The target is a neutral endopeptidase from Bradyrhizobium, or possibly one domain of it. The site is one face of a helix, together with a neighbouring strand and the loop that joins them. The binder is a nanobody (VHH) of 118 residues.

Target sequence: MSDPVSTIFEKASVKQGTEMTEAILSIDAFIEGNNQRAPLQIIVFAPERTDQSEYACLVRAPSLLGPDKLIYGIDQEQAKSLAIGFVKRLLKDKRLVDGSGKALKF

Starting nanobody: QVQLVETGGGLVQPGGSLKLSCAASGSLLSFNLVGWYRQAPGKQRELVATMSSDGDINSEDSVKGRFTISRDNAKNTVYLQMNSLKPEDTAVYYCNAASYLDDMKNYWGQGTQVTVSS

Backbone model:
Amino acid sequence: MSDPVSTIFEKASVKQGTEMTEAILSIDAFIEGNNQRAPLQIIVFAPERTDQSEYACLVRAPSLLGPDKLIYGIDQEQAKSLAIGFVKRLLKDKRLVDGSGKALKF
Amino acid sequence: QVQLVETGGGLVQPGGSLKLSCAASGSLLSFNLVGWYRQAPGKQRELVATMSSDGDINSEDSVKGRFTISRDNAKNTVYLQMNSLKPEDTAVYYCNAASYLDDMKNYWGQGTQVTVSS
């Protein structure tokens, strides 16, 4: 509890606070199925260095994940690629639509 | 435990070509990202090219248009075709495979030496 609000992500003992970080992927859409349409918001933030000389992308997708998830890589490009792949995995077999019901492709 | 074995390195003149191969002891389909890294003497390891399980490719700017990553899932093999080689491409080349599903495990080969002699 010694740290006030922190703006830096840390693996295992990460202290998080309010921070503006650049998003590398943002999805604001709906998942359609069983005659229902559920809102979907996904944000993947730019990779940030961790204490262990790794990089991590934060993936925020409250309706699918609940808490945020960190995806790690040995460098920025690996972290980005794995995080985007993780989002593609979360959305596999789901029908994405916009507010008018028009199909979206991701 | 997966093993990666690189082959195809060697000595080549500037402007020449080499094709590196990375054979995996298990299915490449179990990885979310495969790729090639290189390390020159006295330098940190750097990314060369990666390919996602969906086929998306990312390459270092200095090798774009000269190096092509590809894969053969039936042979569990990843390739790096290197054309128009330059002395600055001299390095040990390492194959890498990664998954976000297995606690972010990274697998590395032992490396293959590529030497471009002017």

Numbering runs sequentially along each chain and follows no antibody scheme. All structures and binding outcomes here are computed predictions, not measurements.

At the start, the nanobody's Leu33 and Tyr100 lie against the target helix, while its Asp54 and Asp56 form salt bridges with target Lys88. Binder Asn58 hydrogen-bonds to Glu77, and binder Asn96 and Asn106 to Gln78. Along the strand and loop, binder Met104 meets Tyr72; binder Tyr37, Asn106 and Trp108 surround Ile74, with Tyr37 also hydrogen-bonding to Asp75. Each variant is built on the incumbent, the best design so far, and compared with it.

## Variant 1

L33F, in CDR1, is predicted to weaken binding sharply. Leu33 nestles against target Gln78, Ser81 and Leu82, whereas with phenylalanine the complex cannot be modelled reliably. Both side chains are hydrophobic, so the difficulty is probably shape: a rigid ring may not fit this close to the helix. Leu33 stays.

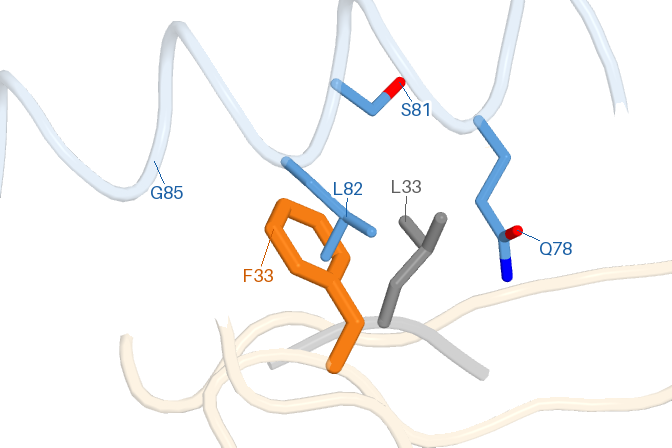
L33F beside target Gln78, Ser81, Leu82 and Gly85, with the old side chain gray, the new one orange and target residues blue. Dashes in these pictures mark polar contacts in a single prediction; the discussion ignores those that don't recur across predictions.

## Variant 2

S99T/K105F, in CDR3, is predicted to be strongly deleterious. Neither original residue has a lasting contact with the target, yet the variant finds no dependable binding mode. The contacts offer no explanation, though a change in loop shape is possible. Neither mutation is kept.

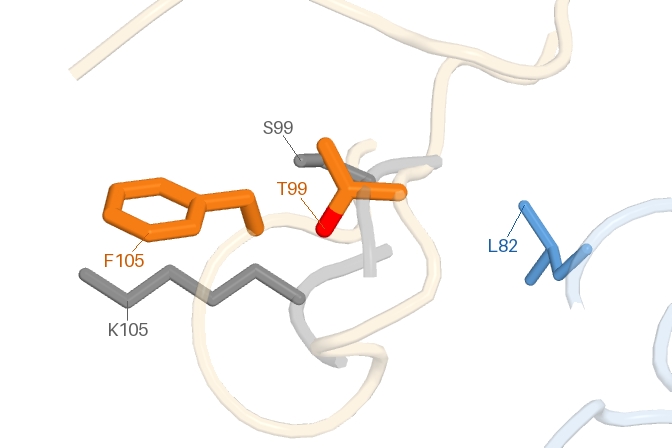
S99T/K105F near target Leu82, with the variant overlaid on the earlier design's pose.

## Variant 3

With L28I/L29S/D54E, predicted binding is essentially unchanged. CDR1 positions 28 and 29 make no persistent contact before or after. In CDR2, Asp54's salt bridge to target Lys88 gives way to Glu54 resting against that same lysine. The mutations could be individually neutral or could cancel out. The starting design remains the incumbent.

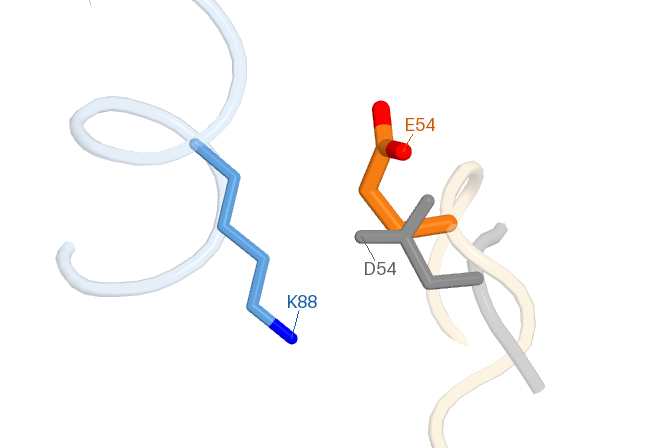
D54E next to target Lys88.

## Variant 4

Y100R/L101V is predicted to weaken binding greatly. Tyr100 in CDR3 covers target Leu82, Gly85 and Phe86, while Leu101 has no regular partner. The variant's placement is uncertain. Arginine plausibly suits this nonpolar patch poorly and brings positive charge near target Arg89, but its effect cannot be separated from the valine's. Both are dropped.

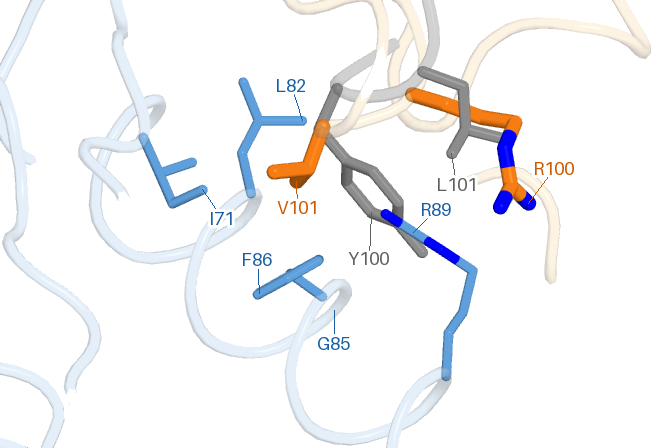
Y100R/L101V with target Ile71, Leu82, Gly85, Phe86 and Arg89.

## Variant 5

On its own, D54E is predicted to strengthen binding. Glu54 again trades the salt bridge for packing against target Lys88, and binder Met104 gains contact with Gly73. The extra methylene keeps the charge but adds reach, perhaps letting the nanobody settle more comfortably. By comparison, L28I/L29S appears to have offset this benefit in variant 3. D54E enters the incumbent.

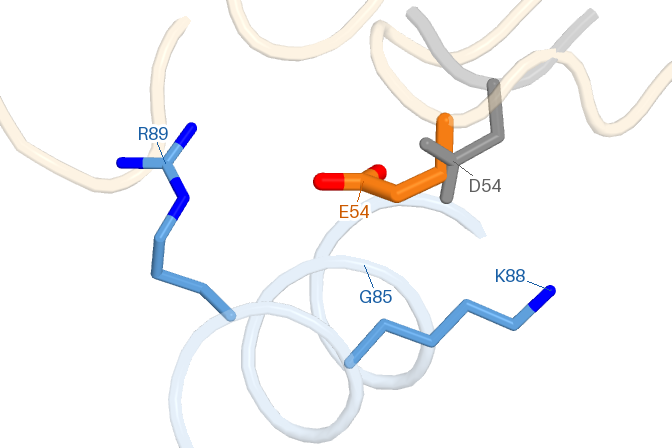
D54E among target Gly85, Lys88 and Arg89.

## Variant 6

The CDR3 combination S99T/L101I/M104F is predicted to be beneficial. Met104 touches Tyr72, Gly73 and the target's own Glu54; Phe104 keeps these and extends to Ile74. Thr99 gives up serine's faint contact with Leu82, and position 101 still has no steady partner. Elsewhere, binder Ser53 gains a hydrogen bond to Arg89, and binder Glu54 forms a salt bridge with Arg89 and leans on Gly85, which Tyr100 leaves.

A broad ring covering the strand is an attractive explanation, but no single mutation can take the credit. All three are carried forward.

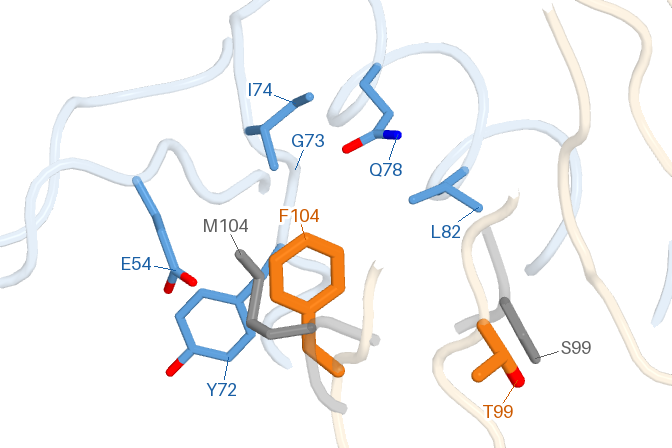
M104F and S99T with target Glu54, Tyr72, Gly73, Ile74, Gln78 and Leu82.

## Variant 7

A large loss of binding is predicted for L33N/Y100W/F104N. Leu33 and Tyr100 both cover target Leu82, and Phe104 covers the strand; after the changes, no trustworthy arrangement emerges. Making two hydrophobic side chains polar while enlarging the third probably disrupts that packing, though the individual shares are unknown. The incumbent stands.

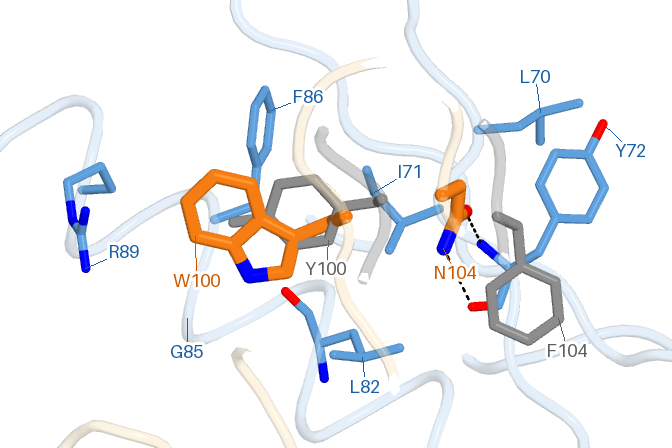
Y100W and F104N with target Leu70, Ile71, Tyr72, Leu82, Gly85, Phe86 and Arg89.

## Variant 8

N32S, in CDR1, is predicted to be strongly deleterious. Asn32 only grazes target Leu82 and Arg89, and the shorter serine reaches just Leu82. Binder Glu54 also loses its Arg89 salt bridge and its contact with Gly85. Asn32 may therefore help organize the surroundings of Arg89 despite touching little itself. It is retained.

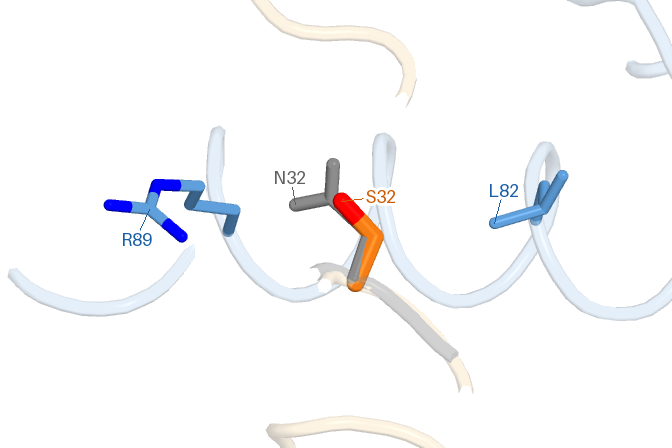
N32S near target Leu82 and Arg89.

## Variant 9

L33V/D56N/Y100Q is predicted to weaken binding severely. The mutations shorten the leucine on the target helix, neutralize the aspartate paired with Lys88, and remove the ring over Leu82 and Phe86. No reliable complex results, and lost packing, lost charge or both could be responsible. None is adopted.

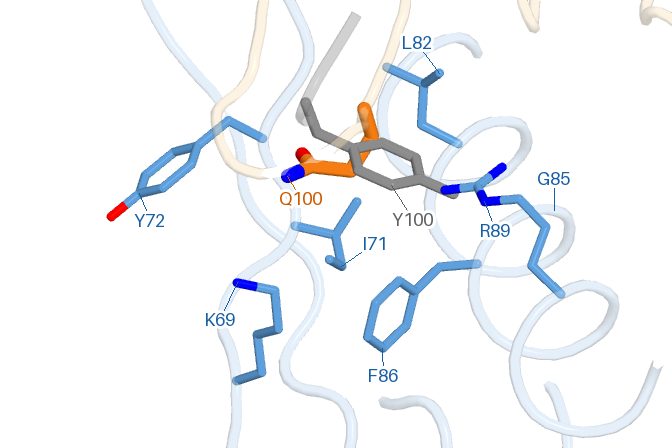
Y100Q with target Lys69, Ile71, Tyr72, Leu82, Gly85, Phe86 and Arg89.

## Variant 10

For N32Y, the prediction is much weaker binding. Asparagine's light touch on target Leu82 and Arg89 is replaced by a bulky ring, and the nanobody's position becomes uncertain. Since the smaller serine also fares badly, this position seems to need asparagine's particular size and hydrogen-bonding pattern. Asn32 stays.

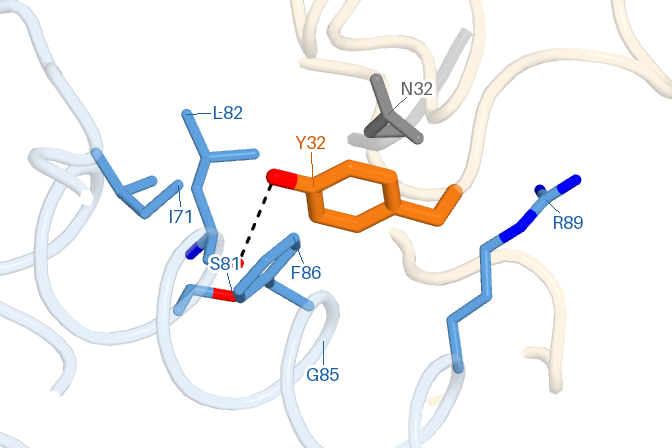
N32Y with target Ile71, Ser81, Leu82, Gly85, Phe86 and Arg89.

## Variant 11

N58S/Y100F is predicted to be highly deleterious. Asn58 in CDR2 hydrogen-bonds to target Glu77, which serine may be too short to reach. Phenylalanine preserves the ring that lies on Leu82 and Phe86 but lacks the hydroxyl. With no dependable structure, neither explanation can be checked, and the pair is set aside.

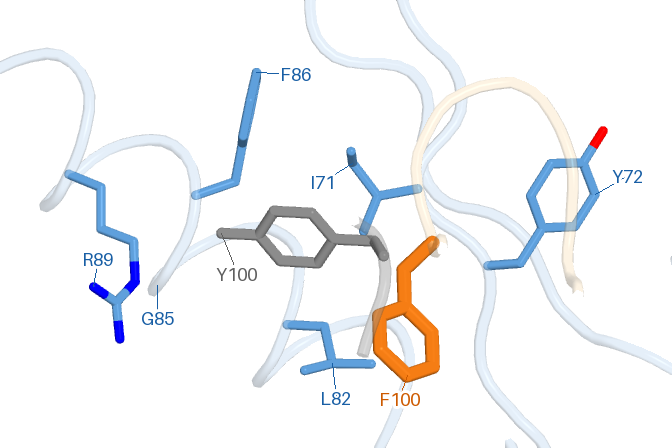
Y100F with target Ile71, Tyr72, Leu82, Gly85, Phe86 and Arg89.

## Variant 12

Predicted binding falls steeply with N32T/T50S/F104N. In the incumbent, Asn32 brushes target Leu82 and Arg89, Thr50 brushes Ser81, and Phe104 spreads over the strand. The variant cannot be placed with confidence. Altering the sensitive position 32 and removing the ring at 104 are both plausible causes. The incumbent is unchanged.

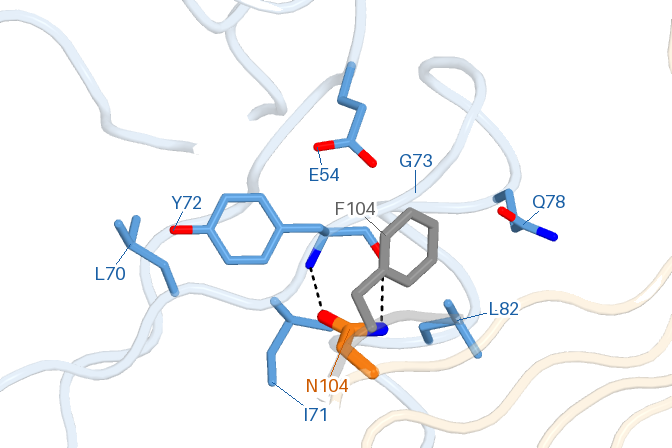
F104N with target Glu54, Leu70, Ile71, Tyr72, Gly73, Gln78 and Leu82.

## Variant 13

N96S/Y100F is predicted to weaken binding markedly. It shortens the CDR3 asparagine that hydrogen-bonds to target Gln78 and again strips the hydroxyl from Tyr100, leaving no convincing binding mode. Sharing Y100F with variant 11 hints that the hydroxyl matters, but each variant also alters a hydrogen-bonding asparagine. Both mutations are discarded.

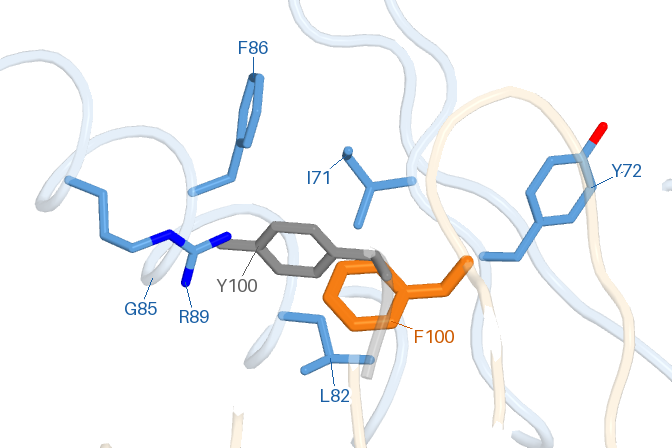
Y100F amid target Ile71, Tyr72, Leu82, Gly85, Phe86 and Arg89.

## Variant 14

S53N/D56S/F104W is predicted to be very deleterious. Ser53 hydrogen-bonds to target Arg89, Asp56 lies against Lys88 and pairs with its charge, and Phe104 sits on the strand. The variant has no well-defined fit. Losing the acid probably costs attraction, and the larger asparagine and tryptophan may crowd their sites. Nothing carries forward.

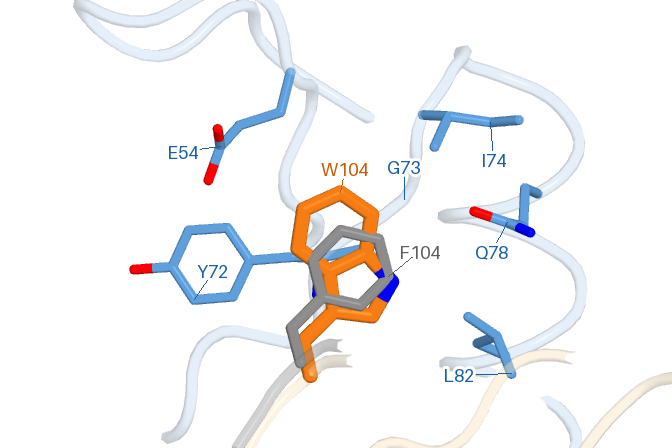
F104W with target Glu54, Tyr72, Gly73, Ile74, Gln78 and Leu82.

## Variant 15

E54Q on the nanobody is predicted to weaken binding substantially. Glutamine still rests on target Lys88, but the Arg89 salt bridge and Gly85 contact disappear, as does binder Ser53's hydrogen bond to Arg89. Because the two side chains are almost the same size, the comparison points to negative charge as important here. Glu54 is kept.

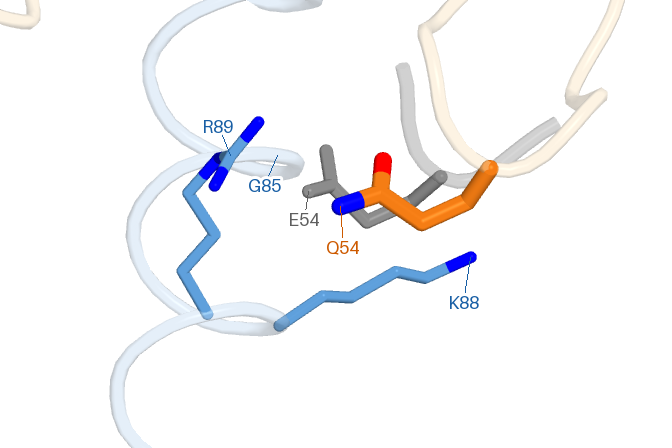
E54Q beside target Gly85, Lys88 and Arg89.

## Variant 16

The pair E54D/F104N is predicted to be strongly deleterious. Binder Asp54 returns to a salt bridge with target Lys88, abandoning Arg89 and Gly85. Asn104 touches Tyr72 and hydrogen-bonds to its backbone, but loses the rest of phenylalanine's footprint.

Binder Tyr100 gains contact with Arg89 and Gly85, including a hydrogen bond to the glycine backbone. Meanwhile, binder Tyr37 and Ser53 lose their hydrogen bonds to Asp75 and Arg89, and Asp56 stops packing against Lys88. The new interactions apparently fail to repay these losses, and the incumbent holds.

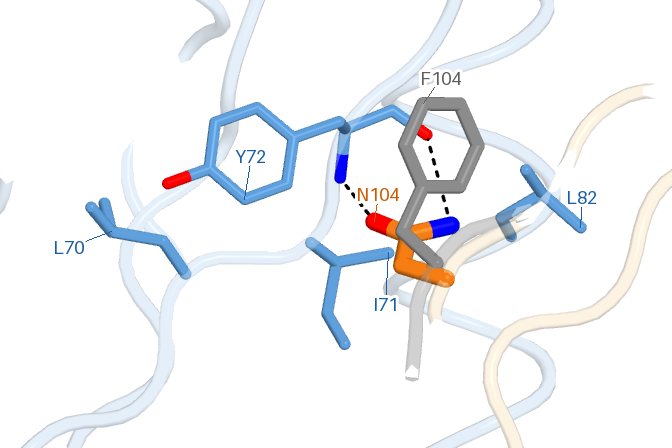
F104N with target Leu70, Ile71, Tyr72 and Leu82, with the old binder overlaid on the new pose.

## Variant 17

D102G/D103G, in CDR3, is predicted to strengthen binding. Neither position touches the target consistently before or after, so direct contacts do not explain the gain. Glycines may relax the turn between Tyr100 and Phe104, or removing adjacent negative charges may ease repulsion. This variant becomes the incumbent.

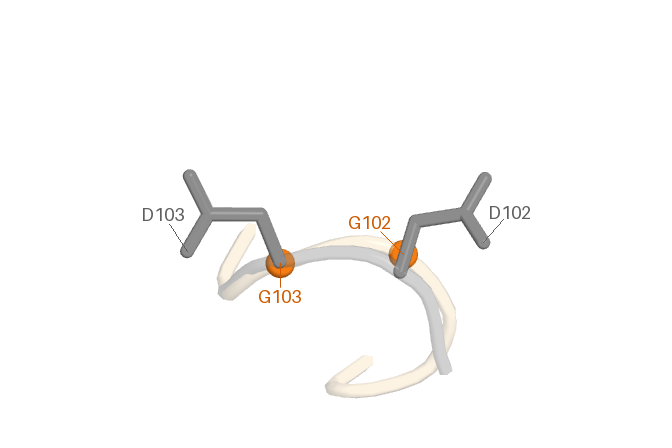
D102G/D103G, with no target residue near enough to be drawn.

## What the predictions favor

The best design is variant 17, which carries D54E/S99T/L101I/D102G/D103G/M104F. It has a confidently modelled interface and is predicted to bind far more strongly than the starting nanobody.

Final nanobody: QVQLVETGGGLVQPGGSLKLSCAASGSLLSFNLVGWYRQAPGKQRELVATMSSEGDINSEDSVKGRFTISRDNAKNTVYLQMNSLKPEDTAVYYCNAATYIGGFKNYWGQGTQVTVSS

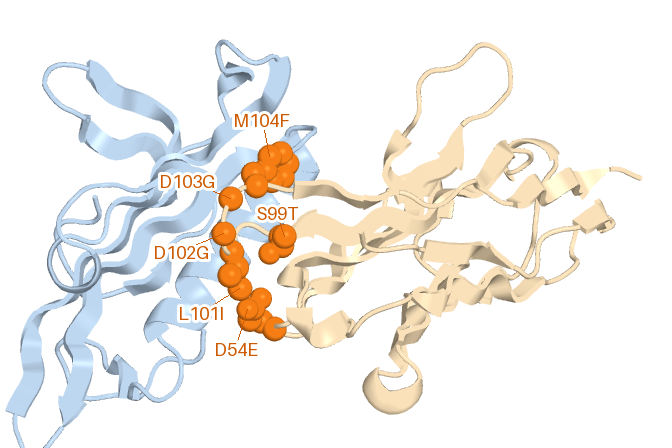
The whole final complex, with the target pale blue, the binder pale orange and side chains that differ from the start as orange spheres.

The predictions favor well-fitted hydrophobic side chains over the target's helix and strand. Binder Leu33 sits on Gln78, Ser81 and Leu82. Binder Tyr100 covers Leu82 and Phe86 and, in the final model, hydrogen-bonds to Arg89. Binder Phe104 spans target Glu54 and Tyr72 through Ile74, with framework Tyr37 and Trp108 also meeting Ile74.

The basic end of the helix favors acids: a long glutamate at binder position 54 for Arg89, and aspartate at 56 for Lys88. Hydrogen bonds complete the interface, from binder Tyr37 to Asp75, Asn58 to Glu77, and Asn96 and Asn106 to Gln78. Away from direct contact, paired glycines at binder positions 102 and 103 are preferred to aspartates.

Single mutations argue most clearly against phenylalanine at binder position 33, serine or tyrosine at 32, and a neutral amide or shorter acid at 54. Replacing Asp56, Asn58, Asn96, Tyr100 or Phe104 also looks unfavorable in the predictions, although that evidence comes only from combined mutations.